# Designing a Minibinder Against Carbon Monoxide Dehydrogenase

The target's only tryptophan stands on a strand at the edge of its sheet, offering a broad aromatic face to any partner that lies alongside. The target is carbon monoxide dehydrogenase from *Sulfodiicoccus acidiphilus*, possibly one domain of it.

Target sequence: MGVPNFPEKVASCFPGLNSINKEGDGYKISLRLGVGPIKGDFKATMKYSEVIEGKSVTINARGTGMSSNADLTARVELNDGTPLELKWAADVKVGGVLASVGSRMMEGVANKIVDELFQCLKGKLES

Starting binder, 65 residues: ESREELIARAARAAVQAALRALRRNKGGGEARVEFSIPIPPDVDLEEIILAQFLSTFVTLFLYSN

Predicted structure:
């Protein structure tokens, strides 16, 4: 049993995370979601590419689960300034049942996810 | 700002941006998610990016019903 590296500790605090493993230039991820009325398994792969150190990276990800799929292509840039800014620009394509809208319930779920992540991190990370 | 607070702030920004994009999409099959956050110098960018990625992807999947 090896010592967990840092990205795995942060990911392990994400609600529903089942596993995350480094694979090549990215990660293979498994989640079991059970938040509100939504239950099911989801798997994703994520890869970094087009890395410009200290400036930008491209992220490509594909996920499947709950009779749905999603593809994400993102450019993440670090913009010099005071303050330094981290910028995301991502295009997402979703198929299957994910095309529906349920905005009010999702806002509550999203806030709960972040709150749970924060509380878990406080327990696992020393400040 | 603590490390944990930074990670949570980053995750929240990603969730809010994803929700905004999905509301604008009105049930279509595509969305554009754009946002930025200020960060302090000398932070571990990978942990921030991973938290934002997971937050975005989970939000997209939870939005479906």
């Amino acid at each position: 049993m090896g010592v967990p590296n840092f990205p795995e500790k942060v990911a392990s605090c994400f609600p529903g995370l089942n596993s995350i493993n480094k694979e090549g230039d990215g990660y293979k991820i498994s989640l079991r979601l059970g938040v509100g009325p939504i239950k099911g398994d989801f798997k994703a792969t994520m890869k970094y590419s087009e890395v410009i150190e200290g400036k930008s990276v491209t992220i490509n990800a594909r996920g499947t689960g709950m009779s749905s799929n999603a593809d994400l292509t993102a450019r993440v840039e670090l913009n010099d300034g005071t303050p330094l800014e981290l910028k995301w620009a991502a295009d997402v394509k979703v198929g299957g049942v994910l095309a529906s809208v349920g905005s009010r319930m999702m806002e509550g779920v999203a806030n709960k996810i972040v709150d749970e992540l924060f509380q878990c991190l406080k327990g696992k990370l020393e400040s | 700002e603590s490390r944990e607070e930074l990670i949570a702030r980053a995750a929240r920004a990603a969730v809010q941006a994803a929700l905004r994009a999905l509301r604008r999409n009105k049930g279509g099959g595509e969305a554009r998610v754009e946002f930025s956050i200020p960060i302090p110098p000398d932070v571990d960018l990978e942990e921030i990016i991973l938290a934002q990625f997971l937050s975005t992807f989970v939000t997209l999947f939870l939005y479906s019903n």

That tryptophan is W88. The binder's strand 1 runs beside it, pairing backbone to backbone with target residues 84 to 94, while binder residues F35 and Q52 touch the ring itself. Binder helix 1 lies against the target's helix from M106 to E126. Binder helix 2 crosses a greasy groove lined by F14, L31, L33, F42 and L72.

Every structure and every verdict on binding here is computed; nothing has been measured. Each round tests its substitutions on the incumbent, the best design so far.

## L19E + V58M + N65Q

How is predicted binding affected by L19E + V58M + N65Q? In the incumbent, L19 on helix 1 brushes the target's M106, E107 and A110. V58 on helix 2 packs against F14 and L33, and N65, at the chain's end, just grazes I38.

It isn't, really, so the incumbent stays. E19 keeps only light contact with M106 and A110, M58 meets F14, P15 and L31, and Q65 reaches L98. The new contacts may simply offset what is lost, but the mixture hides each share.

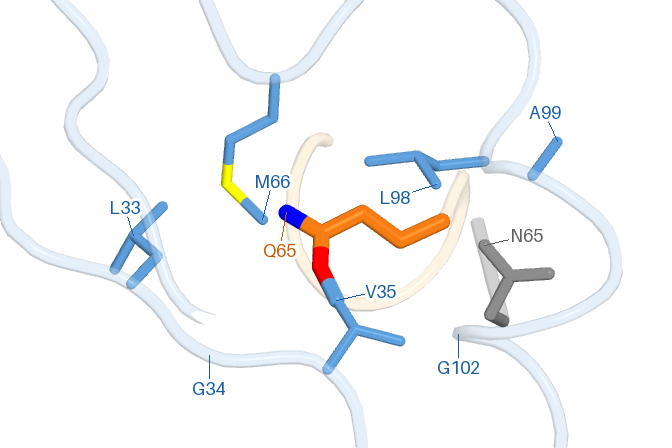
N65Q in close-up, with the old side chain gray, the new one orange and the target's L33, G34, V35, M66, L98, A99 and G102 blue. Only one of the repeated predictions is pictured each time, with dashes for its possible hydrogen bonds; the text follows the consensus of the predictions, so the two can differ.

## L19E

What does L19E, on its own, do to the predicted strength of the complex? The leucine it replaces touches the target's M106, E107 and A110 only lightly.

Nothing notable, and the incumbent stays. E19 grazes A110 alone. A side chain with so little contact probably has little to lose, even when a greasy one becomes charged.

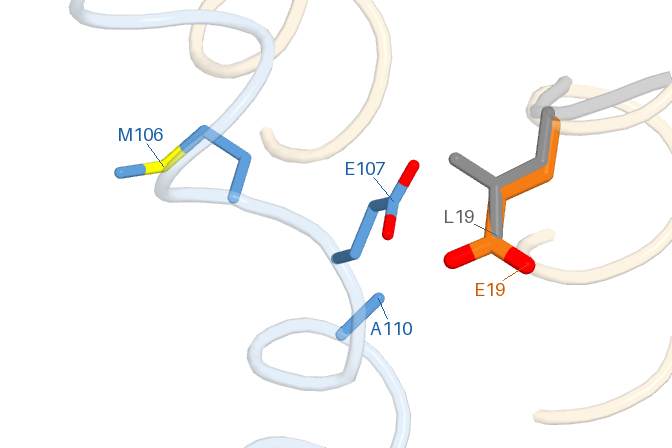
L19E in close-up, with the target's M106, E107 and A110.

## P41R

Sort P41R into one of three bins: stronger predicted binder, weaker, or no change. P41 sits in the loop between strand 1 and helix 2 and has no lasting contact with the target.

No change; the incumbent holds. R41 only skims the target's L84. The long, charged side chain likely stays mostly in water, where it adds little.

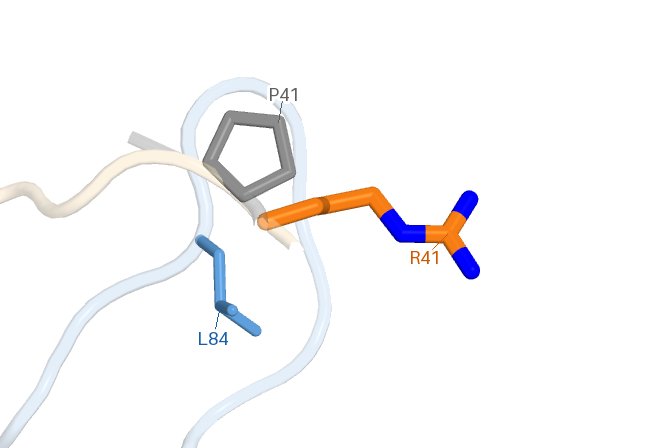
P41R in close-up, with the target's L84.

## E4A

True or false: the E4A variant is predicted to bind the target less tightly than the incumbent does. E4, near the start of helix 1, rests against the target's F118, L121 and K122.

False; predicted binding is roughly equal, and the incumbent remains. A4 still touches all three residues. Glutamate's charge, though close to the positive K122, seems not to be needed here.

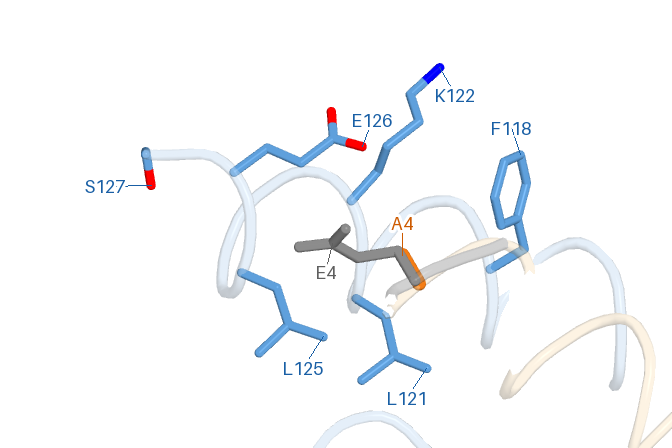
E4A in close-up, with the target's F118, L121, K122, L125, E126 and S127.

## F57M + L60T + S64H

Say we engineer F57M + L60T + S64H into helix 2. Gain, loss, or no real change in predicted binding? F57 fills a pocket formed by the target's A44, A61, R62, G63, A70 and L72; L60 lies on V92, and S64 on L98.

No real change, so the incumbent carries on. M57 keeps L72 and adds F42, T60 merely brushes V92 and V94, and H64 touches V94 and L98. Lost greasy contact may be balanced by gains nearby, such as T56 on L72, though the three effects can't be separated.

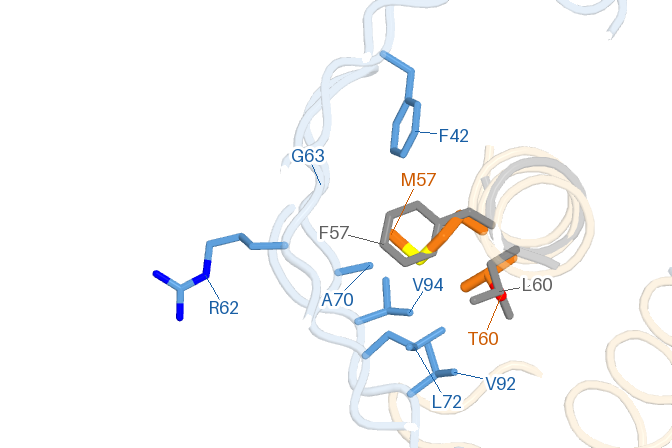
F57M and L60T in close-up, with the target's F42, R62, G63, A70, L72, V92 and V94.

## E4A + F61L + N65Q

How is predicted binding affected by E4A + F61L + N65Q? E4 lies on the target's F118, L121 and K122. F61, near the end of helix 2, spreads over ten residues from F42 to L98, and N65 barely meets I38.

Positively: this is a plain predicted gain, and the triple variant becomes the incumbent. A4 keeps its neighbors, L61 settles on L33 and F42 alone, and Q65 packs against M66. Fewer contacts at 61 don't explain a gain. E4A alone changes nothing, but F61L and N65Q are never tested singly, so the credit stays shared.

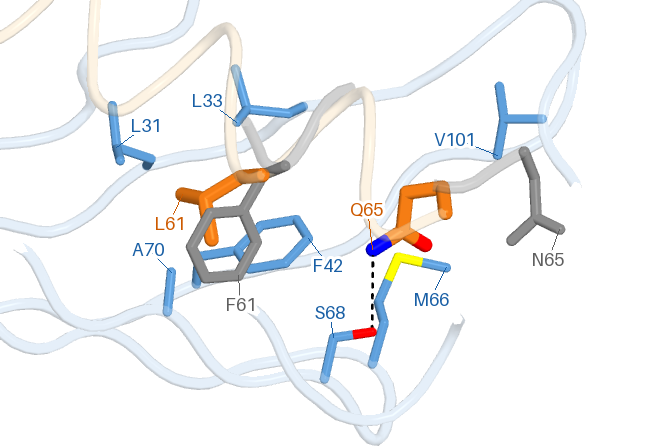
F61L and N65Q in close-up, with the target's L31, L33, F42, M66, S68, A70 and V101.

## S64H

What does S64H do to the predicted strength of the complex, now that L61 and Q65 are in place? S64, late in helix 2, packs against the target's V94.

It weakens it, and the incumbent stays. H64 touches V94 and A99, yet V33 lets go of V92 and I48 of L86. The bulkier, polar ring may fit poorly in this mostly greasy corner.

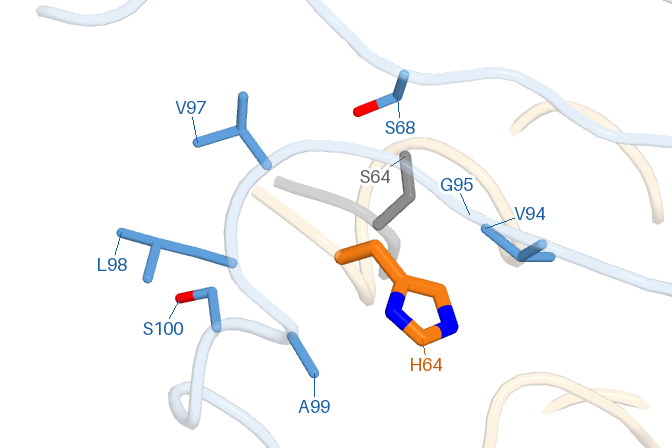
S64H in close-up, with the target's S68, V94, G95, V97, L98, A99 and S100.

## E46F

Sort E46F into one of three bins: stronger predicted binder, weaker, or no change. E46, in the first turns of helix 2, hydrogen-bonds to the target's Y27.

Weaker, so the incumbent is kept. F46 packs against P7 instead, and V58 loses L33. Phenylalanine's side chain cannot hydrogen-bond, so the lost tie to Y27 is a likely cost.

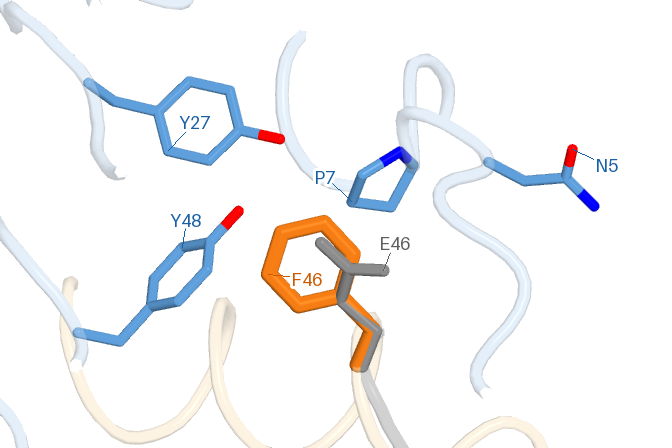
E46F in close-up, with the target's N5, P7, Y27 and Y48.

## V15M + R23N + A31I

True or false: the V15M + R23N + A31I variant is predicted to bind the target less tightly than the incumbent does. On helix 1, V15 packs on the target's A110 and V114, and R23 forms a salt bridge with E107. On strand 1, A31 pairs with V92 through its backbone.

False; predicted binding is roughly equal, and the incumbent stays. M15 reaches F14, A110 and I113, N23 only brushes S103, and I31 keeps its pairing. Methionine's extra greasy contact may make up for the lost charge pair, but this round can't prove it.

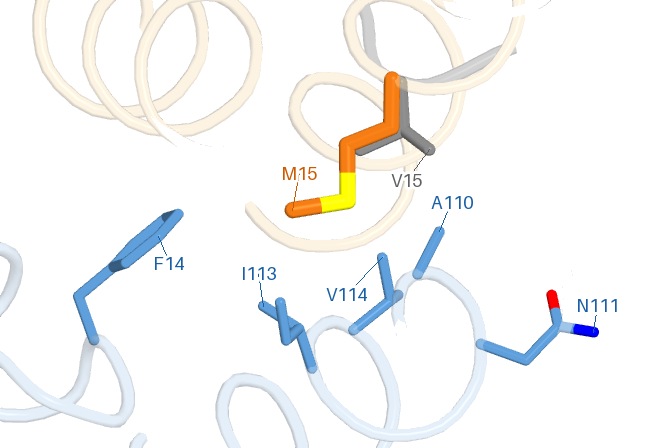
V15M in close-up, with the target's F14, A110, N111, I113 and V114.

## S36T + E46L + L54T

Say we engineer S36T + E46L + L54T into the binder. Gain, loss, or no real change in predicted binding? S36 on strand 1 hydrogen-bonds to the target's E85 and packs on K87, E46 hydrogen-bonds to Y27, and L54 in mid-helix 2 packs on F14.

Loss; the incumbent survives. T36 still touches E85 and K87 but without the hydrogen bond, L46 grazes N5, F6 and Y48, and T54 hardly meets F14. Two polar ties vanish and a greasy contact thins, which together may account for the drop.

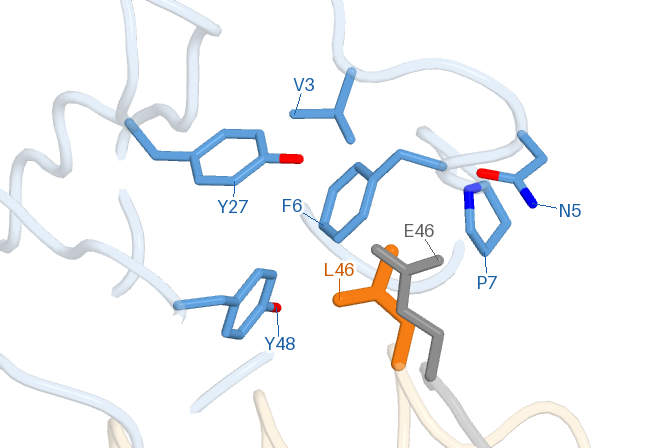
E46L in close-up, with the target's V3, N5, F6, P7, Y27 and Y48.

## L45P

How is predicted binding affected by L45P? L45 opens helix 2 and packs against the target's L78.

Negatively, and by a wide margin, so the incumbent stays. P45 still touches L78, so that contact explains nothing. Over on helix 1, V15 loses both A110 and V114. Proline's rigid ring may disturb the start of the helix and shift the binder as a whole.

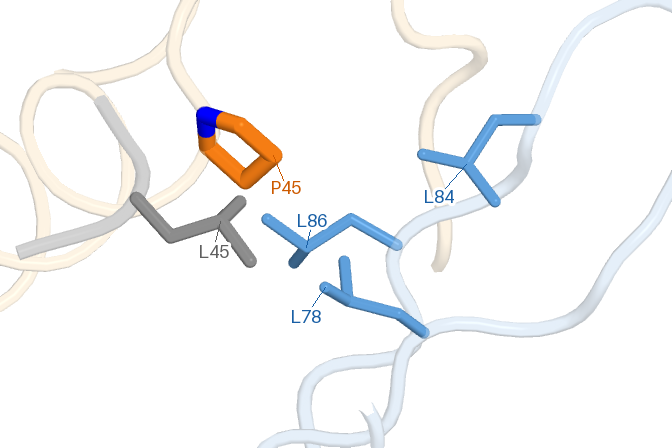
L45P in close-up, with the target's L78, L84 and L86.

## A11R + L19F + L50R

What does A11R + L19F + L50R do to the predicted strength of the complex? On helix 1, A11 packs on the target's V114 and L19 on E107. On helix 2, L50 nestles among F6, P7, V10 and I20.

It weakens it greatly; the incumbent is unchanged. R11 only skims V10 and F14, F19 holds E107 and adds A110, and R50 turns to Y27. Two large, charged side chains now replace greasy ones, a plausible cost, though no single substitution can be blamed.

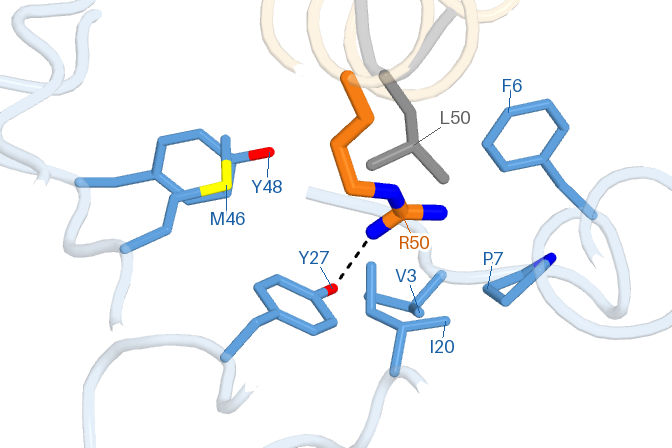
L50R in close-up, with the target's V3, F6, P7, I20, Y27, M46 and Y48.

## Q16Y + L45V + L50D

Sort Q16Y + L45V + L50D into one of three bins: stronger predicted binder, weaker, or no change. Q16 on helix 1 hydrogen-bonds to the target's N111, L45 packs on L78, and L50 sits among F6, P7, V10 and I20.

No change, and the incumbent stays. Y16 keeps the bond to N111, V45 brushes L78, and D50 holds F6 and P7 while hydrogen-bonding to Y48. Charge at 50 is therefore not ruinous in itself; aspartate's smaller size may help.

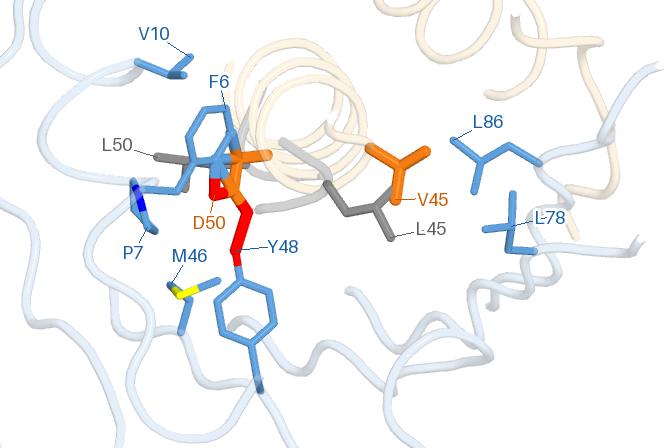
L50D and L45V in close-up, with the target's F6, P7, V10, M46, Y48, L78 and L86.

## I37L

True or false: the I37L variant is predicted to bind the target less tightly than the incumbent does. I37 on strand 1 pairs with the target's L86, backbone to backbone.

True, it is predicted to bind less tightly, so the incumbent remains. L37 keeps that pairing, but I39 loses L78 and V58 loses L31 and L33. The two side chains are equally greasy and similar in size, so the contacts show the damage without explaining it.

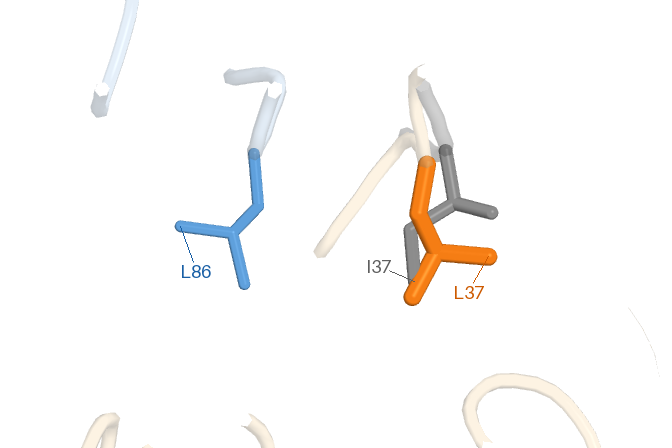
I37L in close-up, with the target's L86.

## V58M

Say we engineer V58M into the binder by itself. Gain, loss, or no real change in predicted binding? V58, in the middle of helix 2, packs against the target's F14, L31 and L33.

Gain, a plain one, and this variant becomes the incumbent. M58 keeps all three neighbors and adds L17 and I113. The longer, still greasy side chain probably fills more of the groove.

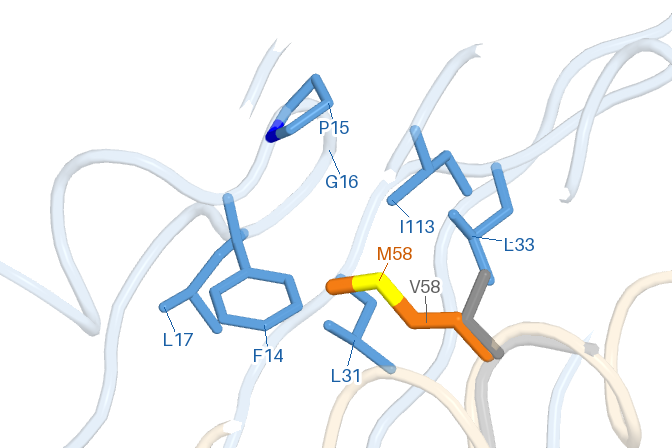
V58M in close-up, with the target's F14, P15, G16, L17, L31, L33 and I113.

## S64H beside M58

How is predicted binding affected by S64H when M58 is present? S64 now hydrogen-bonds to the target's S68 through its backbone.

Negatively, and the incumbent stays. H64 packs on V94 and L98, but the bond to S68 is gone, and M58 loses L17. As before, a bulky polar ring seems ill suited to this spot.

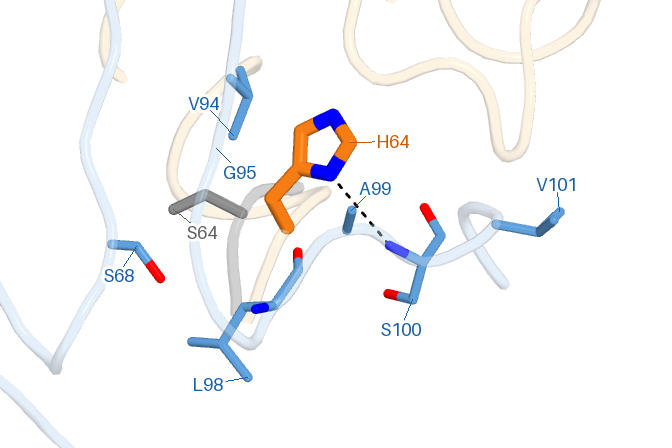
S64H in close-up, with the target's S68, V94, G95, L98, A99, S100 and V101.

## S36T + L62N + S64H

What does S36T + L62N + S64H do to the predicted strength of the complex? S36 hydrogen-bonds to the target's E85, L62 on helix 2 packs on G34, M106, V109 and A110, and S64 holds S68 through its backbone.

It weakens it; the incumbent is kept. T36 loses its hydrogen bond, N62 swaps its packing for a bond to G34's backbone, and H64 finds no lasting partner. Polar asparagine in a greasy setting may add to the cost of S64H.

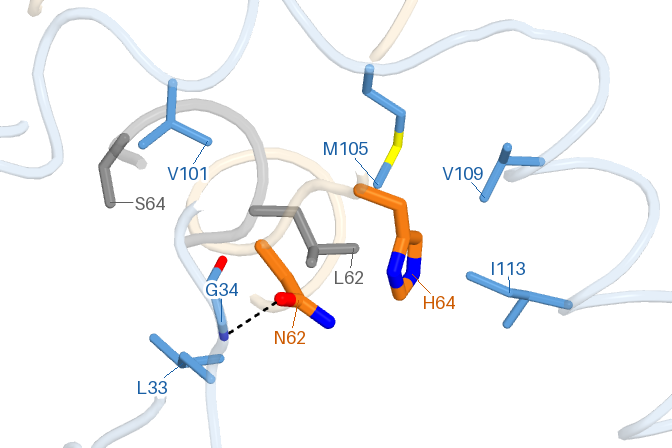
S64H and L62N in close-up, the old binder laid onto the new pose, with the target's L33, G34, V101, M105, V109 and I113.

## Q16E + L62N + S64H

Sort Q16E + L62N + S64H into one of three bins: stronger predicted binder, weaker, or no change. Q16 hydrogen-bonds to the target's N111, L62 packs on G34, M106, V109 and A110, and S64 bonds to S68 through its backbone.

Weaker, so the incumbent stands. E16 has no steady partner, N62 again bonds to G34's backbone, H64 moves to V35, and R23 loses its salt bridge with E107. Lost polar ties and lost greasy packing both fit the drop, in unknown shares.

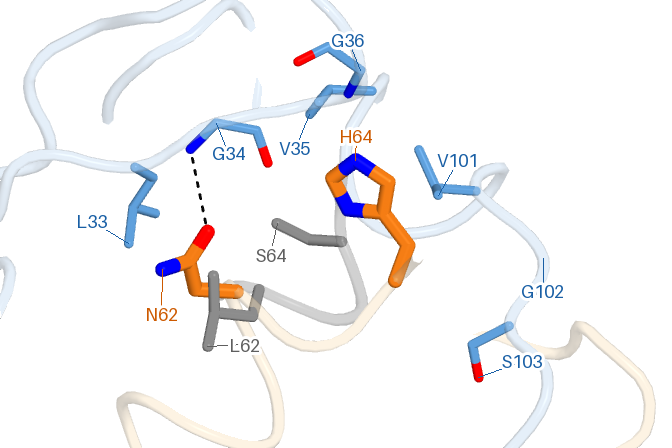
S64H and L62N in close-up, the old binder laid onto the new pose, with the target's L33, G34, V35, G36, V101, G102 and S103.

## The design that remains

The overall best is the starting binder carrying E4A + V58M + F61L + N65Q. It is predicted to bind far better than the start, with a confidently modelled interface.

Final sequence: ESRAELIARAARAAVQAALRALRRNKGGGEARVEFSIPIPPDVDLEEIILAQFLSTFMTLLLYSQ

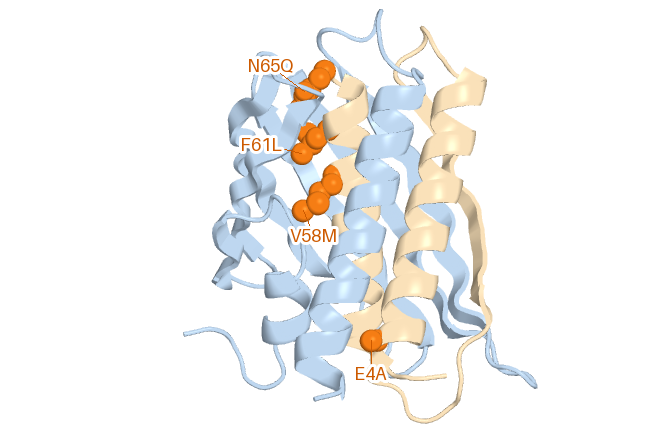
The whole final complex, target pale blue and binder pale orange, with the side chains that differ from the start as orange spheres.

## What this target wants from a binder

The predictions favor a strand laid along the target's edge, residues 84 to 94, with F35 and Q52 on W88. Keep isoleucine at 37. Serine at 36 bonds to E85; threonine loses that bond, but only in mixed rounds that weaken binding.

Helix 2 carries the greasy core. Position 58 favors a long, flexible, greasy side chain, and methionine there is the clearest single gain. Leucine at 62 looks worth keeping, though asparagine is tested only beside S64H. Position 64 favors small serine: histidine alone weakens predicted binding twice, despite passing unnoticed in one early mixture. Glutamate suits 46, facing Y27. Avoid proline at 45, and be wary of arginine at 50, where aspartate is tolerated in a mixture.

Helix 1 is more forgiving. Alanine serves as well as glutamate at 4, and 19 accepts a charge. Its polar ties to N111, D115 and E107 look useful, but none is proven essential. The gain shared by A4, L61 and Q65 still awaits a test that separates them.